Q: The target is a thioredoxin-like fold domain-containing protein from Clostridia: MAVDVVVFGTTAPSSGCGCCSTACCDPRQSMEKEAGGLKGSLVERFGEGVRFRYVDIMSKEMKDYPEIQKILNRVHLPLTVINGKPSFHGGLSVEKIAGAVSELLK

The starting nanobody, numbered sequentially along its chain, is: QVKLEESGGGLVQAGGSLRLSCAASGRTFSLSNVGWFRQTPGKERELVAAIYFETDSTHYADSVKGRFTISRDNAKSTVYLQMNSLKPEDTAVYYCAAGDDEYGDLYWGPGTQVTVSS

Predicted complex (target, then binder):
């Protein structure tokens, strides 16, 4: 059975940075963009062994996660939930998350 | 359809407090959450605080944790943002936004200006 990785965060709108060309609006500062990089790394390492979702905390999908809603005031975003268990928060470490996925696939 | 209107903004000195209100009217029984966002000119809107109606659970941006409190009035279709220990960096237009549990789009208010002088 595939390991389920869900990252909860905020979605930045299209960049409205009026101060510069493309360099001022570096997408690496978006939680969602960082999560896309994580998805790519996990899929590359584990293929069909991992499923990945990014959930915006203002989205309707949050109705499916009342247990996550209840802890949001105690964690820092982004929050990584692996097989329904909150596992990491306050950043996205590819190595820590991949390590946790690898252990569950054993 | 849901209509939102913010109130309570204004000018306040650093260290001061304001309470913003977001009044909802229309078909409010389909709302699942309300968030407060803020925006300074030339920057994107950022989520400041959210409350989920089913669980009464809350979330705060790191920059406001411990200073701001989101709440709702059980009787009134109104959500509040209590803002304490205000800093000049909190100066922005504050918007409330409400999520519909059927469509996923946010309904937005027109915004209220908060200005914090040093």
């Amino acid at each position: 059975m595939a390991v389920d990785v869900v990252v909860f965060g905020t979605t930045a709108p299209s960049s409205g940075c009026g101060c510069c060309s493309t360099a001022c609006c570096d997408p690496r500062q978006s939680m969602e963009k960082e999560a896309g990089g994580l998805k790519g790394s996990l899929v590359e390492r584990f293929g069909e062994g991992v499923r990945f979702r990014y959930v915006d905390i203002m989205s309707k999908e949050m109705k499916d996660y009342p247990e996550i809603q209840k802890i949001l005031n105690r964690v820092h975003l982004p929050l990584t939930v692996i097989n329904g268990k909150p596992s990491f928060h306050g950043g996205l470490s590819v190595e820590k998350i991949a390590g946790a996925v690898s252990e569950l696939l054993k | 359809q849901v209509k939102l209107e913010e109130s309570g903004g204004g000018l306040v000195q650093a260290g001061g407090s304001l309470r913003l209100s977001c009044a909802a009217s229309g078909r409010t029984f389909s709302l699942s959450n309300v968030g407060w966002f803020r925006q300074t000119p030339g920057k994107e809107r950022e989520l400041v605080a959210a409350i989920y109606f089913e669980t009464d659970s809350t979330h705060y941006a790191d920059s406001v944790k411990g200073r701001f409190t989101i709440s709702r009035d059980n009787a009134k279709s109104t959500v509040y943002l209590q803002m304490n220990s205000l800093k000049p960096e909190d100066t922005a237009v504050y918007y409330c936004a409400a999520g519909d549990d059927e469509y996923g789009d946010l309904y937005w208010g027109p915004g209220t200006q908060v200005t914090v002088s040093s």

A: All structures here are models, and every effect on binding is computed from them, not measured.

Q: The first trial puts arginine in place of the binder's Tyr52 and glycine in place of Asp100. Tyr52, in CDR2, hydrogen-bonds to the backbone of target Ile57 and rests against Met62, Gln69 and Leu72; Asp100, in CDR3, grazes target Lys60. Does binding get worse or better?

A: Far worse, most likely. No reliable pose emerges. Arginine may be a poor substitute for a ring lying among hydrophobic side chains, though the glycine could contribute.

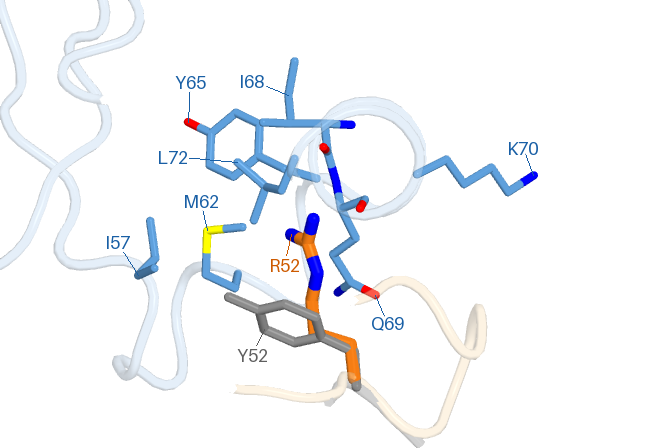
Arginine in place of Tyr52, overlaid on the earlier pose near target Ile57, Met62, Gln69 and Leu72, with the old side chain gray, the new orange and the target blue. These views use one predicted model apiece and draw its polar contacts as dashes; the discussion ignores those that don't recur across predictions.

Q: Characterise the effect of arginine in place of Gly99, a CDR3 residue with no lasting target contact.

A: Neutral: predicted binding is about the same, so the starting design remains the running best. The arginine hydrogen-bonds to the backbone of target Met58 and lies along Ser59 and Lys60, without evident benefit.

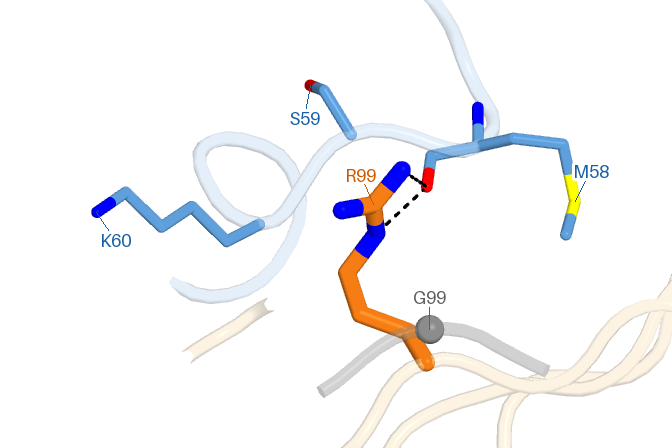
Arginine in place of Gly99 beside target Met58, Ser59 and Lys60, with the old binder overlaid on the new pose.

Q: Take asparagine in place of Tyr52 and glutamate in place of Ser57, its CDR2 neighbour that touches target Gln69. Does affinity go up or down?

A: Sharply down, by prediction, and the binder's placement becomes uncertain. Asparagine probably cannot cover the surface the ring did, but the glutamate may share the blame.

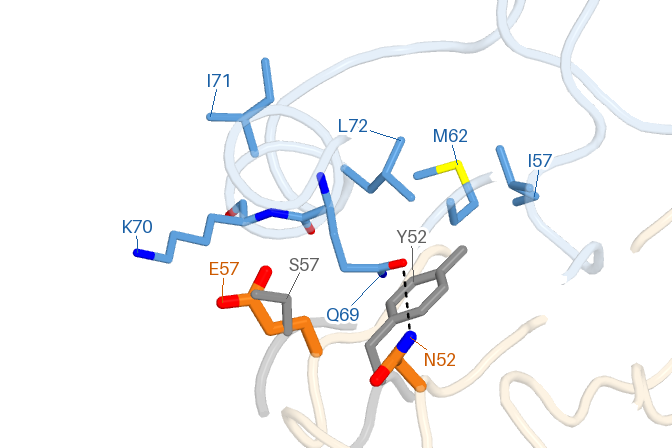
Asparagine in place of Tyr52 and glutamate in place of Ser57, near target Ile57, Met62, Gln69 and Leu72.

Q: In CDR3, Asp101 forms a salt bridge with target Lys63, and Gly104 brushes target Lys60. How does tryptophan in place of each change binding?

A: It erodes predicted binding severely, leaving no trustworthy pose. Removing a charge partner for the lysine and crowding the loop with large rings are both plausible causes.

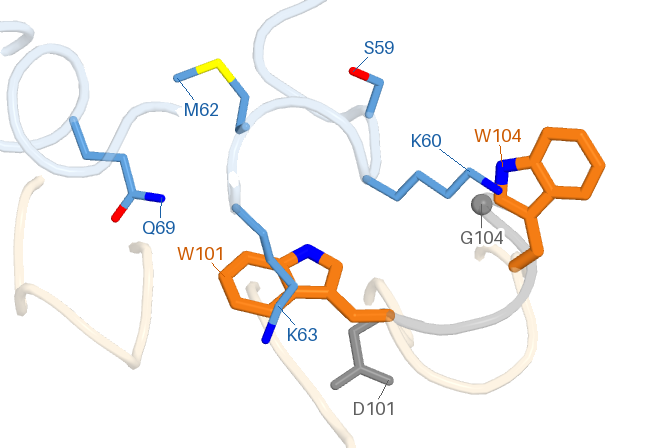
Tryptophan in place of Asp101 and Gly104, overlaid on the earlier pose near target Lys60 and Lys63.

Q: Is binding worse or better with glutamate in place of Ala97, which lightly touches target Met58 from the base of CDR3?

A: Much worse, most likely, with no dependable pose. This single replacement suggests that a longer, charged side chain fits badly beside the greasy methionine, or disturbs the loop's base.

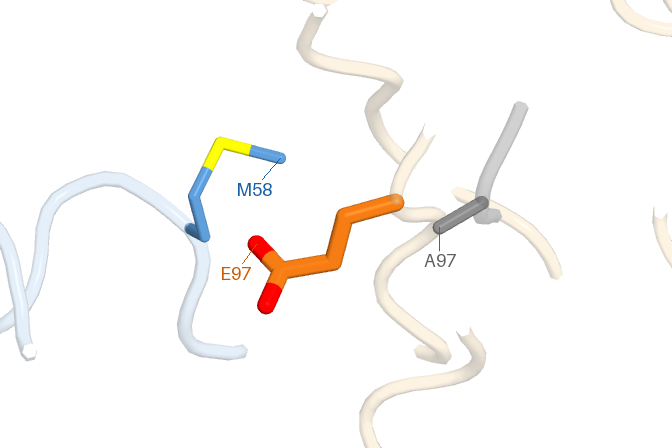
Glutamate in place of Ala97, near target Met58.

Q: Characterise aspartate in place of Phe29 with proline in place of Asn33, both in CDR1. Phe29 has no steady contact, and Asn33 skims target Ile57, Met58 and Ser59.

A: Favourable: predicted binding improves, and this becomes the running best. Pro33 settles against target Met58, Asp29 stays out of contact, and the binder's Glu54 gains a salt bridge to target Lys63. Proline's nonpolar ring plausibly suits methionine, although either replacement could be responsible.

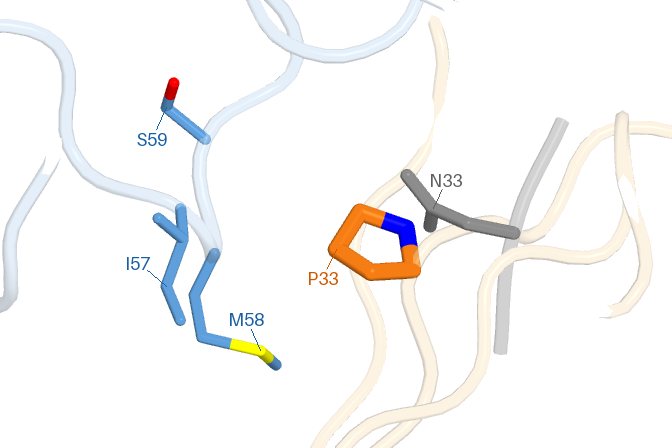
Proline in place of Asn33, beside target Ile57, Met58 and Ser59.

Q: Which way does affinity move with glycine in place of both Pro33, now on target Met58, and Ser57, on target Gln69?

A: Neither direction, the models suggest, so the running best stands. Gly33 loses its contact, Gly57 only grazes the glutamine, and both salt bridges to target Lys63 disappear. The binder's Lys65 gains a hydrogen bond to the backbone of target Val75, but why so many losses cost so little is unclear.

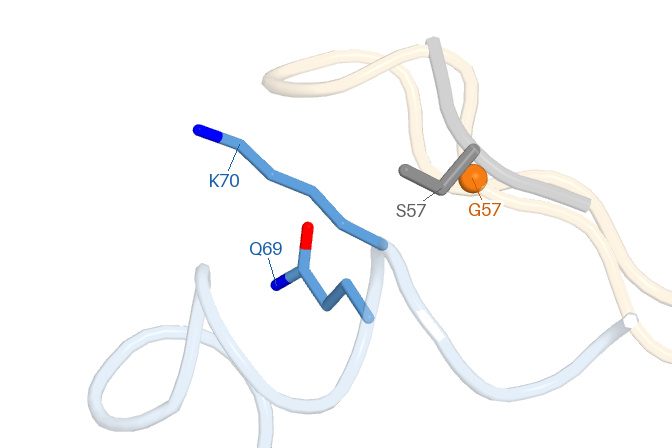
Glycine in place of Ser57, near target Gln69 and Lys70.

Q: Explain how binding changes with glutamate in place of Leu106, a CDR3 residue resting on target Met58.

A: It erodes predicted binding. The glutamate makes no steady contact, and the binder's Glu54 and Asp101 lose their salt bridges to target Lys63. As at position 97, an acid seems ill suited to the methionine's surroundings.

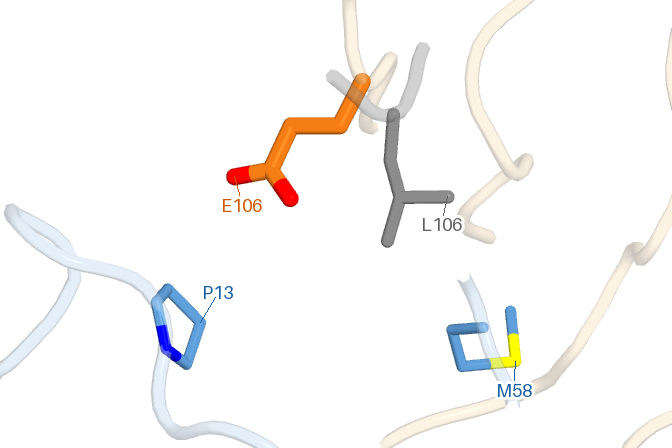
Glutamate in place of Leu106, near target Pro13 and Met58.

Q: Is binding worse or better with glycine in place of Tyr52 and phenylalanine in place of Asp105? The tyrosine still spans target Ile57, Met62, Gln69 and Leu72; Asp105, in CDR3, just reaches target Ser14.

A: Far worse, most likely, and the models settle on no credible pose. Glycine would leave the tyrosine's space empty, though the phenylalanine's part is unknown.

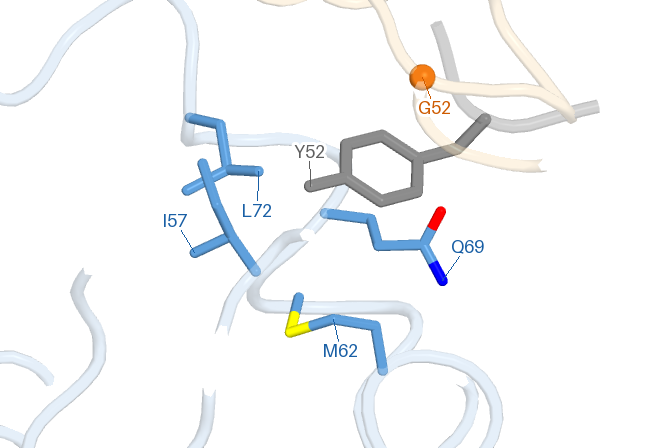
Glycine in place of Tyr52, near target Ile57, Met62, Gln69 and Leu72.

Q: Characterise phenylalanine in place of Glu54 with tyrosine in place of Asp100. Glu54, in CDR2, pairs with target Lys63 and hydrogen-bonds to Gln69; Asp100 brushes target Lys60 and Lys63.

A: Strongly unfavourable: predicted binding suffers and the pose is unresolved. Both replacements remove negative charge near the target's lysines, and phenylalanine cannot keep the hydrogen bond, which may explain it.

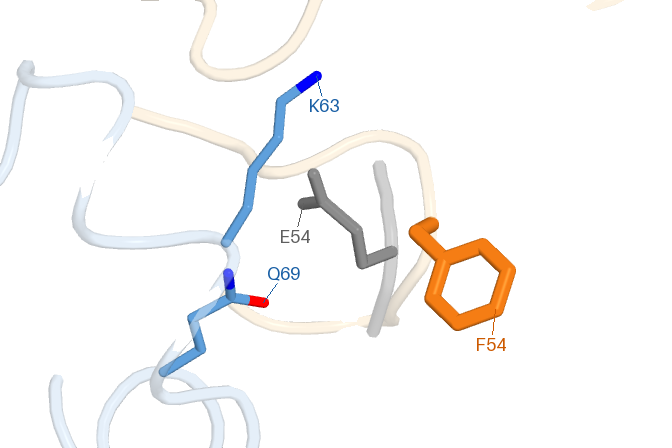
Phenylalanine in place of Glu54, overlaid on the earlier pose near target Lys63 and Gln69.

Q: In CDR1, Ser32 lightly touches target Lys63, and Val34 target Met58. Does affinity rise or fall with phenylalanine in place of Ser32 and isoleucine in place of Val34?

A: It is expected to fall. Phe32 lies against target Met62 and Lys63, Ile34 remains marginal, and the binder's Arg45 leaves target Pro13. The added bulk may shift the binder, but the contacts offer no clear explanation.

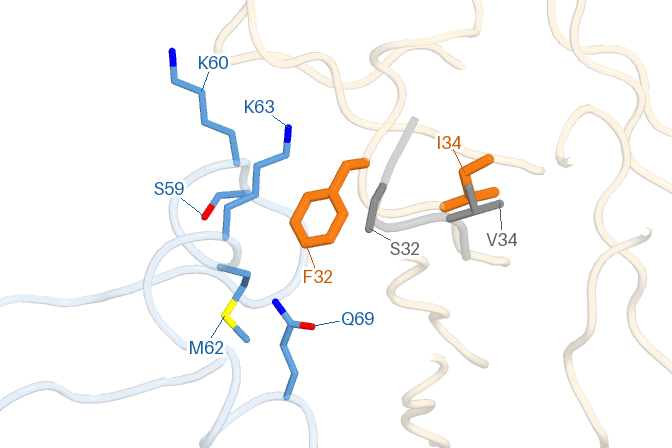
Phenylalanine in place of Ser32 and isoleucine in place of Val34, near target Ser59, Met62 and Lys63.

Q: How does binding change with valine in place of Tyr52, the ring beside target Met62 and Leu72, and lysine in place of Glu54, the partner of target Lys63?

A: Predicted binding erodes drastically, with no convincing pose. Valine is hydrophobic but short and lacks the hydroxyl, while the new lysine might repel the target's. Every variant lacking Tyr52 has fared badly, though each carries a second replacement.

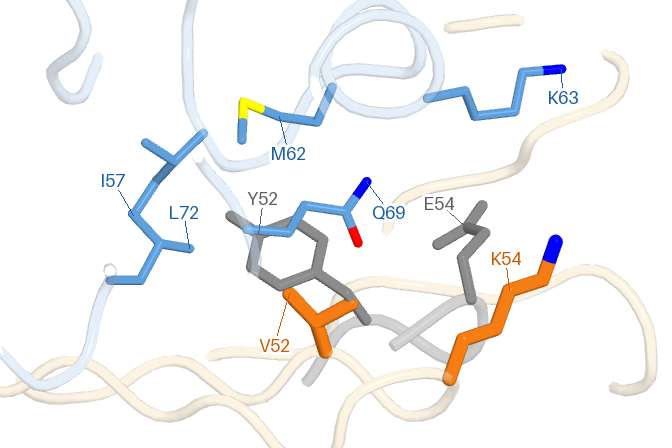
Valine in place of Tyr52 and lysine in place of Glu54, near target Ile57, Met62, Lys63 and Leu72.

Q: Is binding worse or better with proline in place of Gly35, in CDR1, and tryptophan in place of Tyr103, in CDR3? The old residues graze target Met58 and Lys60, respectively.

A: Much worse, most likely. Trp103 finds no steady contact. Pro35 and the binder's Ala50 meet target Met58, and its Ser30 hydrogen-bonds to target Lys60. However, framework residues Phe37, Arg45 and Leu47 lose their hold on target Met58, Pro13 and Ile57, respectively. Proline may distort the strand or displace the framework, though the tryptophan cannot be excluded.

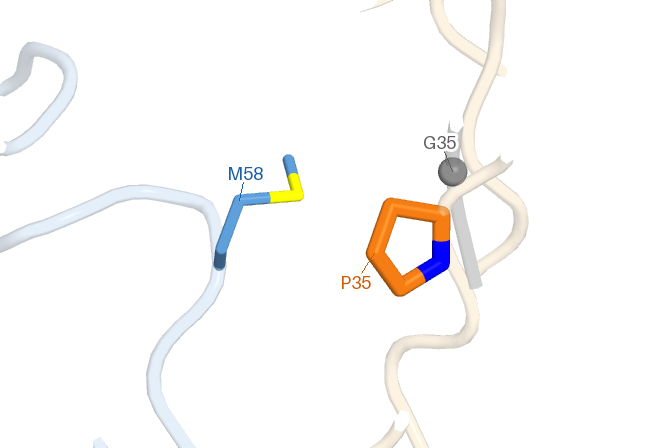
Proline in place of Gly35, beside target Met58.

Q: Characterise arginine in place of the contact-free Gly99 again, now alongside Asp29 and Pro33.

A: Favourable: predicted binding improves, giving a new running best. Arg99 makes its earlier contacts with target Met58, Ser59 and Lys60 and adds a salt bridge to target Asp56. That pairing may outweigh losing the binder's Glu54 bridge to target Lys63 and Leu106 contact with target Met58. The replacement's value apparently depends on the neighbouring loop.

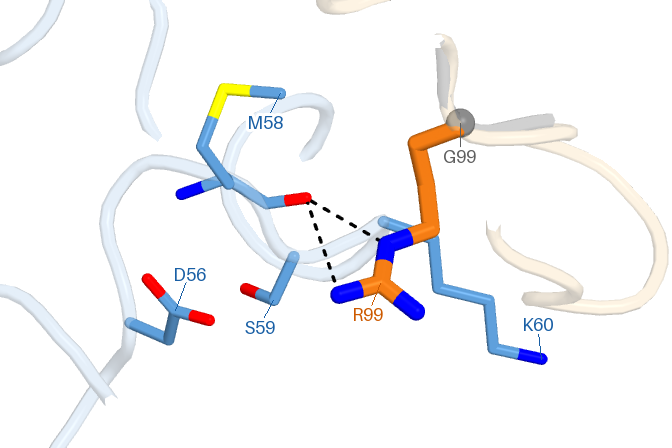
Arginine in place of Gly99, beside target Asp56, Met58, Ser59 and Lys60.

Q: Does affinity go up or down with glycine in place of Ser57, which touches target Gln69, and aspartate in place of Glu102, which skims target Lys60 from CDR3?

A: Up, by prediction, and both join the running best. Gly57 only grazes the glutamine, and Asp102 makes no steady contact. Elsewhere, the binder's Thr55 leans on target Gln69, and its Ser30 and Asp101 gain backbone hydrogen bonds with target Lys63 and Lys60, respectively, while Arg45 leaves target Pro13. Smaller side chains may let the loops seat better, but the credit cannot be divided.

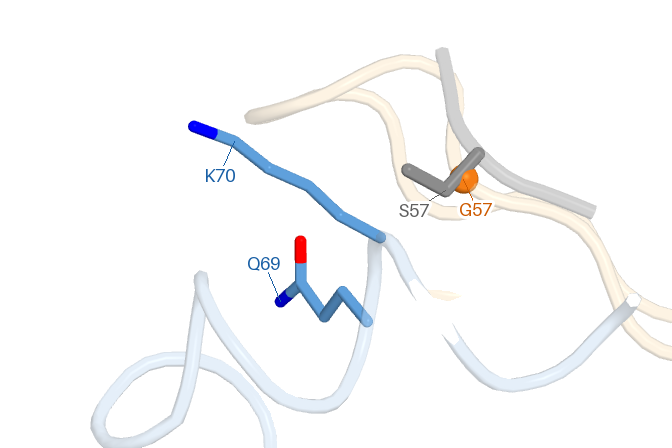
Glycine in place of Ser57, near target Gln69 and Lys70.

Q: Explain what threonine in place of Gly57, with its faint touch on target Gln69, does to binding.

A: It erodes predicted binding greatly. Thr57 presses on target Gln69, Lys70 and Asn73, and the framework gains contacts with target Thr10, Ala12 and Pro13. But the binder's Ser30 and Glu54 lose their hydrogen bonds, and Thr55 leaves target Pro66. Since serine was tolerated, threonine's extra branch may lever the loop out of position.

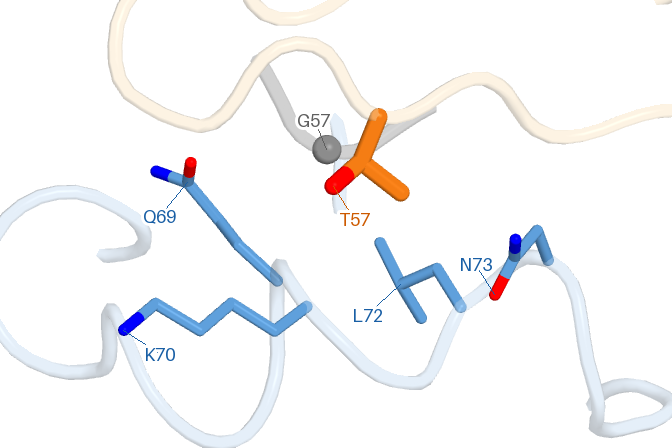
Threonine in place of Gly57, against target Gln69, Lys70 and Asn73.

Q: Which design is best overall?

A: The one carrying Asp29, Pro33, Gly57, Arg99 and Asp102, predicted to bind far better than the start: QVKLEESGGGLVQAGGSLRLSCAASGRTDSLSPVGWFRQTPGKERELVAAIYFETDGTHYADSVKGRFTISRDNAKSTVYLQMNSLKPEDTAVYYCAARDDDYGDLYWGPGTQVTVSS

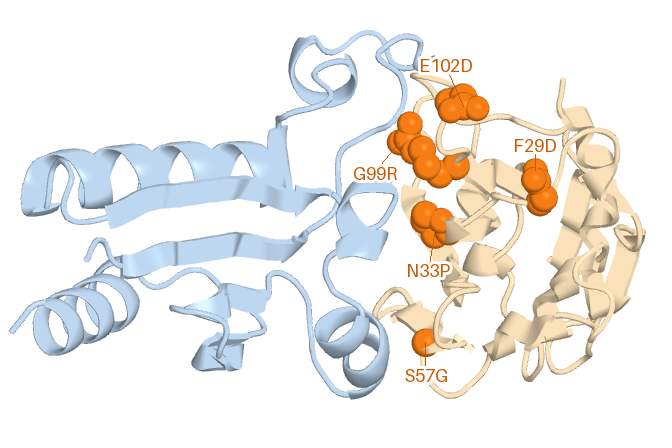
The final complex, with the target pale blue, the binder pale orange and the changed side chains as orange spheres.

Q: What does this target want from a binder?

A: The predictions favour nonpolar cover for target Ile57 and Met58, supplied by binder Pro33, Phe37 and Leu47. They favour tyrosine at binder position 52, bonding to the backbone of target Ile57 and covering Met62 and Leu72, with the binder's His59 alongside. Binder Thr58, Asp62 and Lys65 add hydrogen bonds to target Asn73, His76 and Val75, respectively.

Acids suit binder positions 54 and 101, facing target Gln69 and Lys63. Arginine at 99 helps in the altered CDR1 setting, reaching the backbone of target Met58, although its bridge to Asp56 is not retained in the final model. Position 57 is best kept small and unbranched.

The predictions disfavour glutamate at 97 or 106, threonine at 57 and, on the evidence of paired replacements only, losing Tyr52 or adding large rings to CDR3. More contacts alone do not ensure better predicted binding.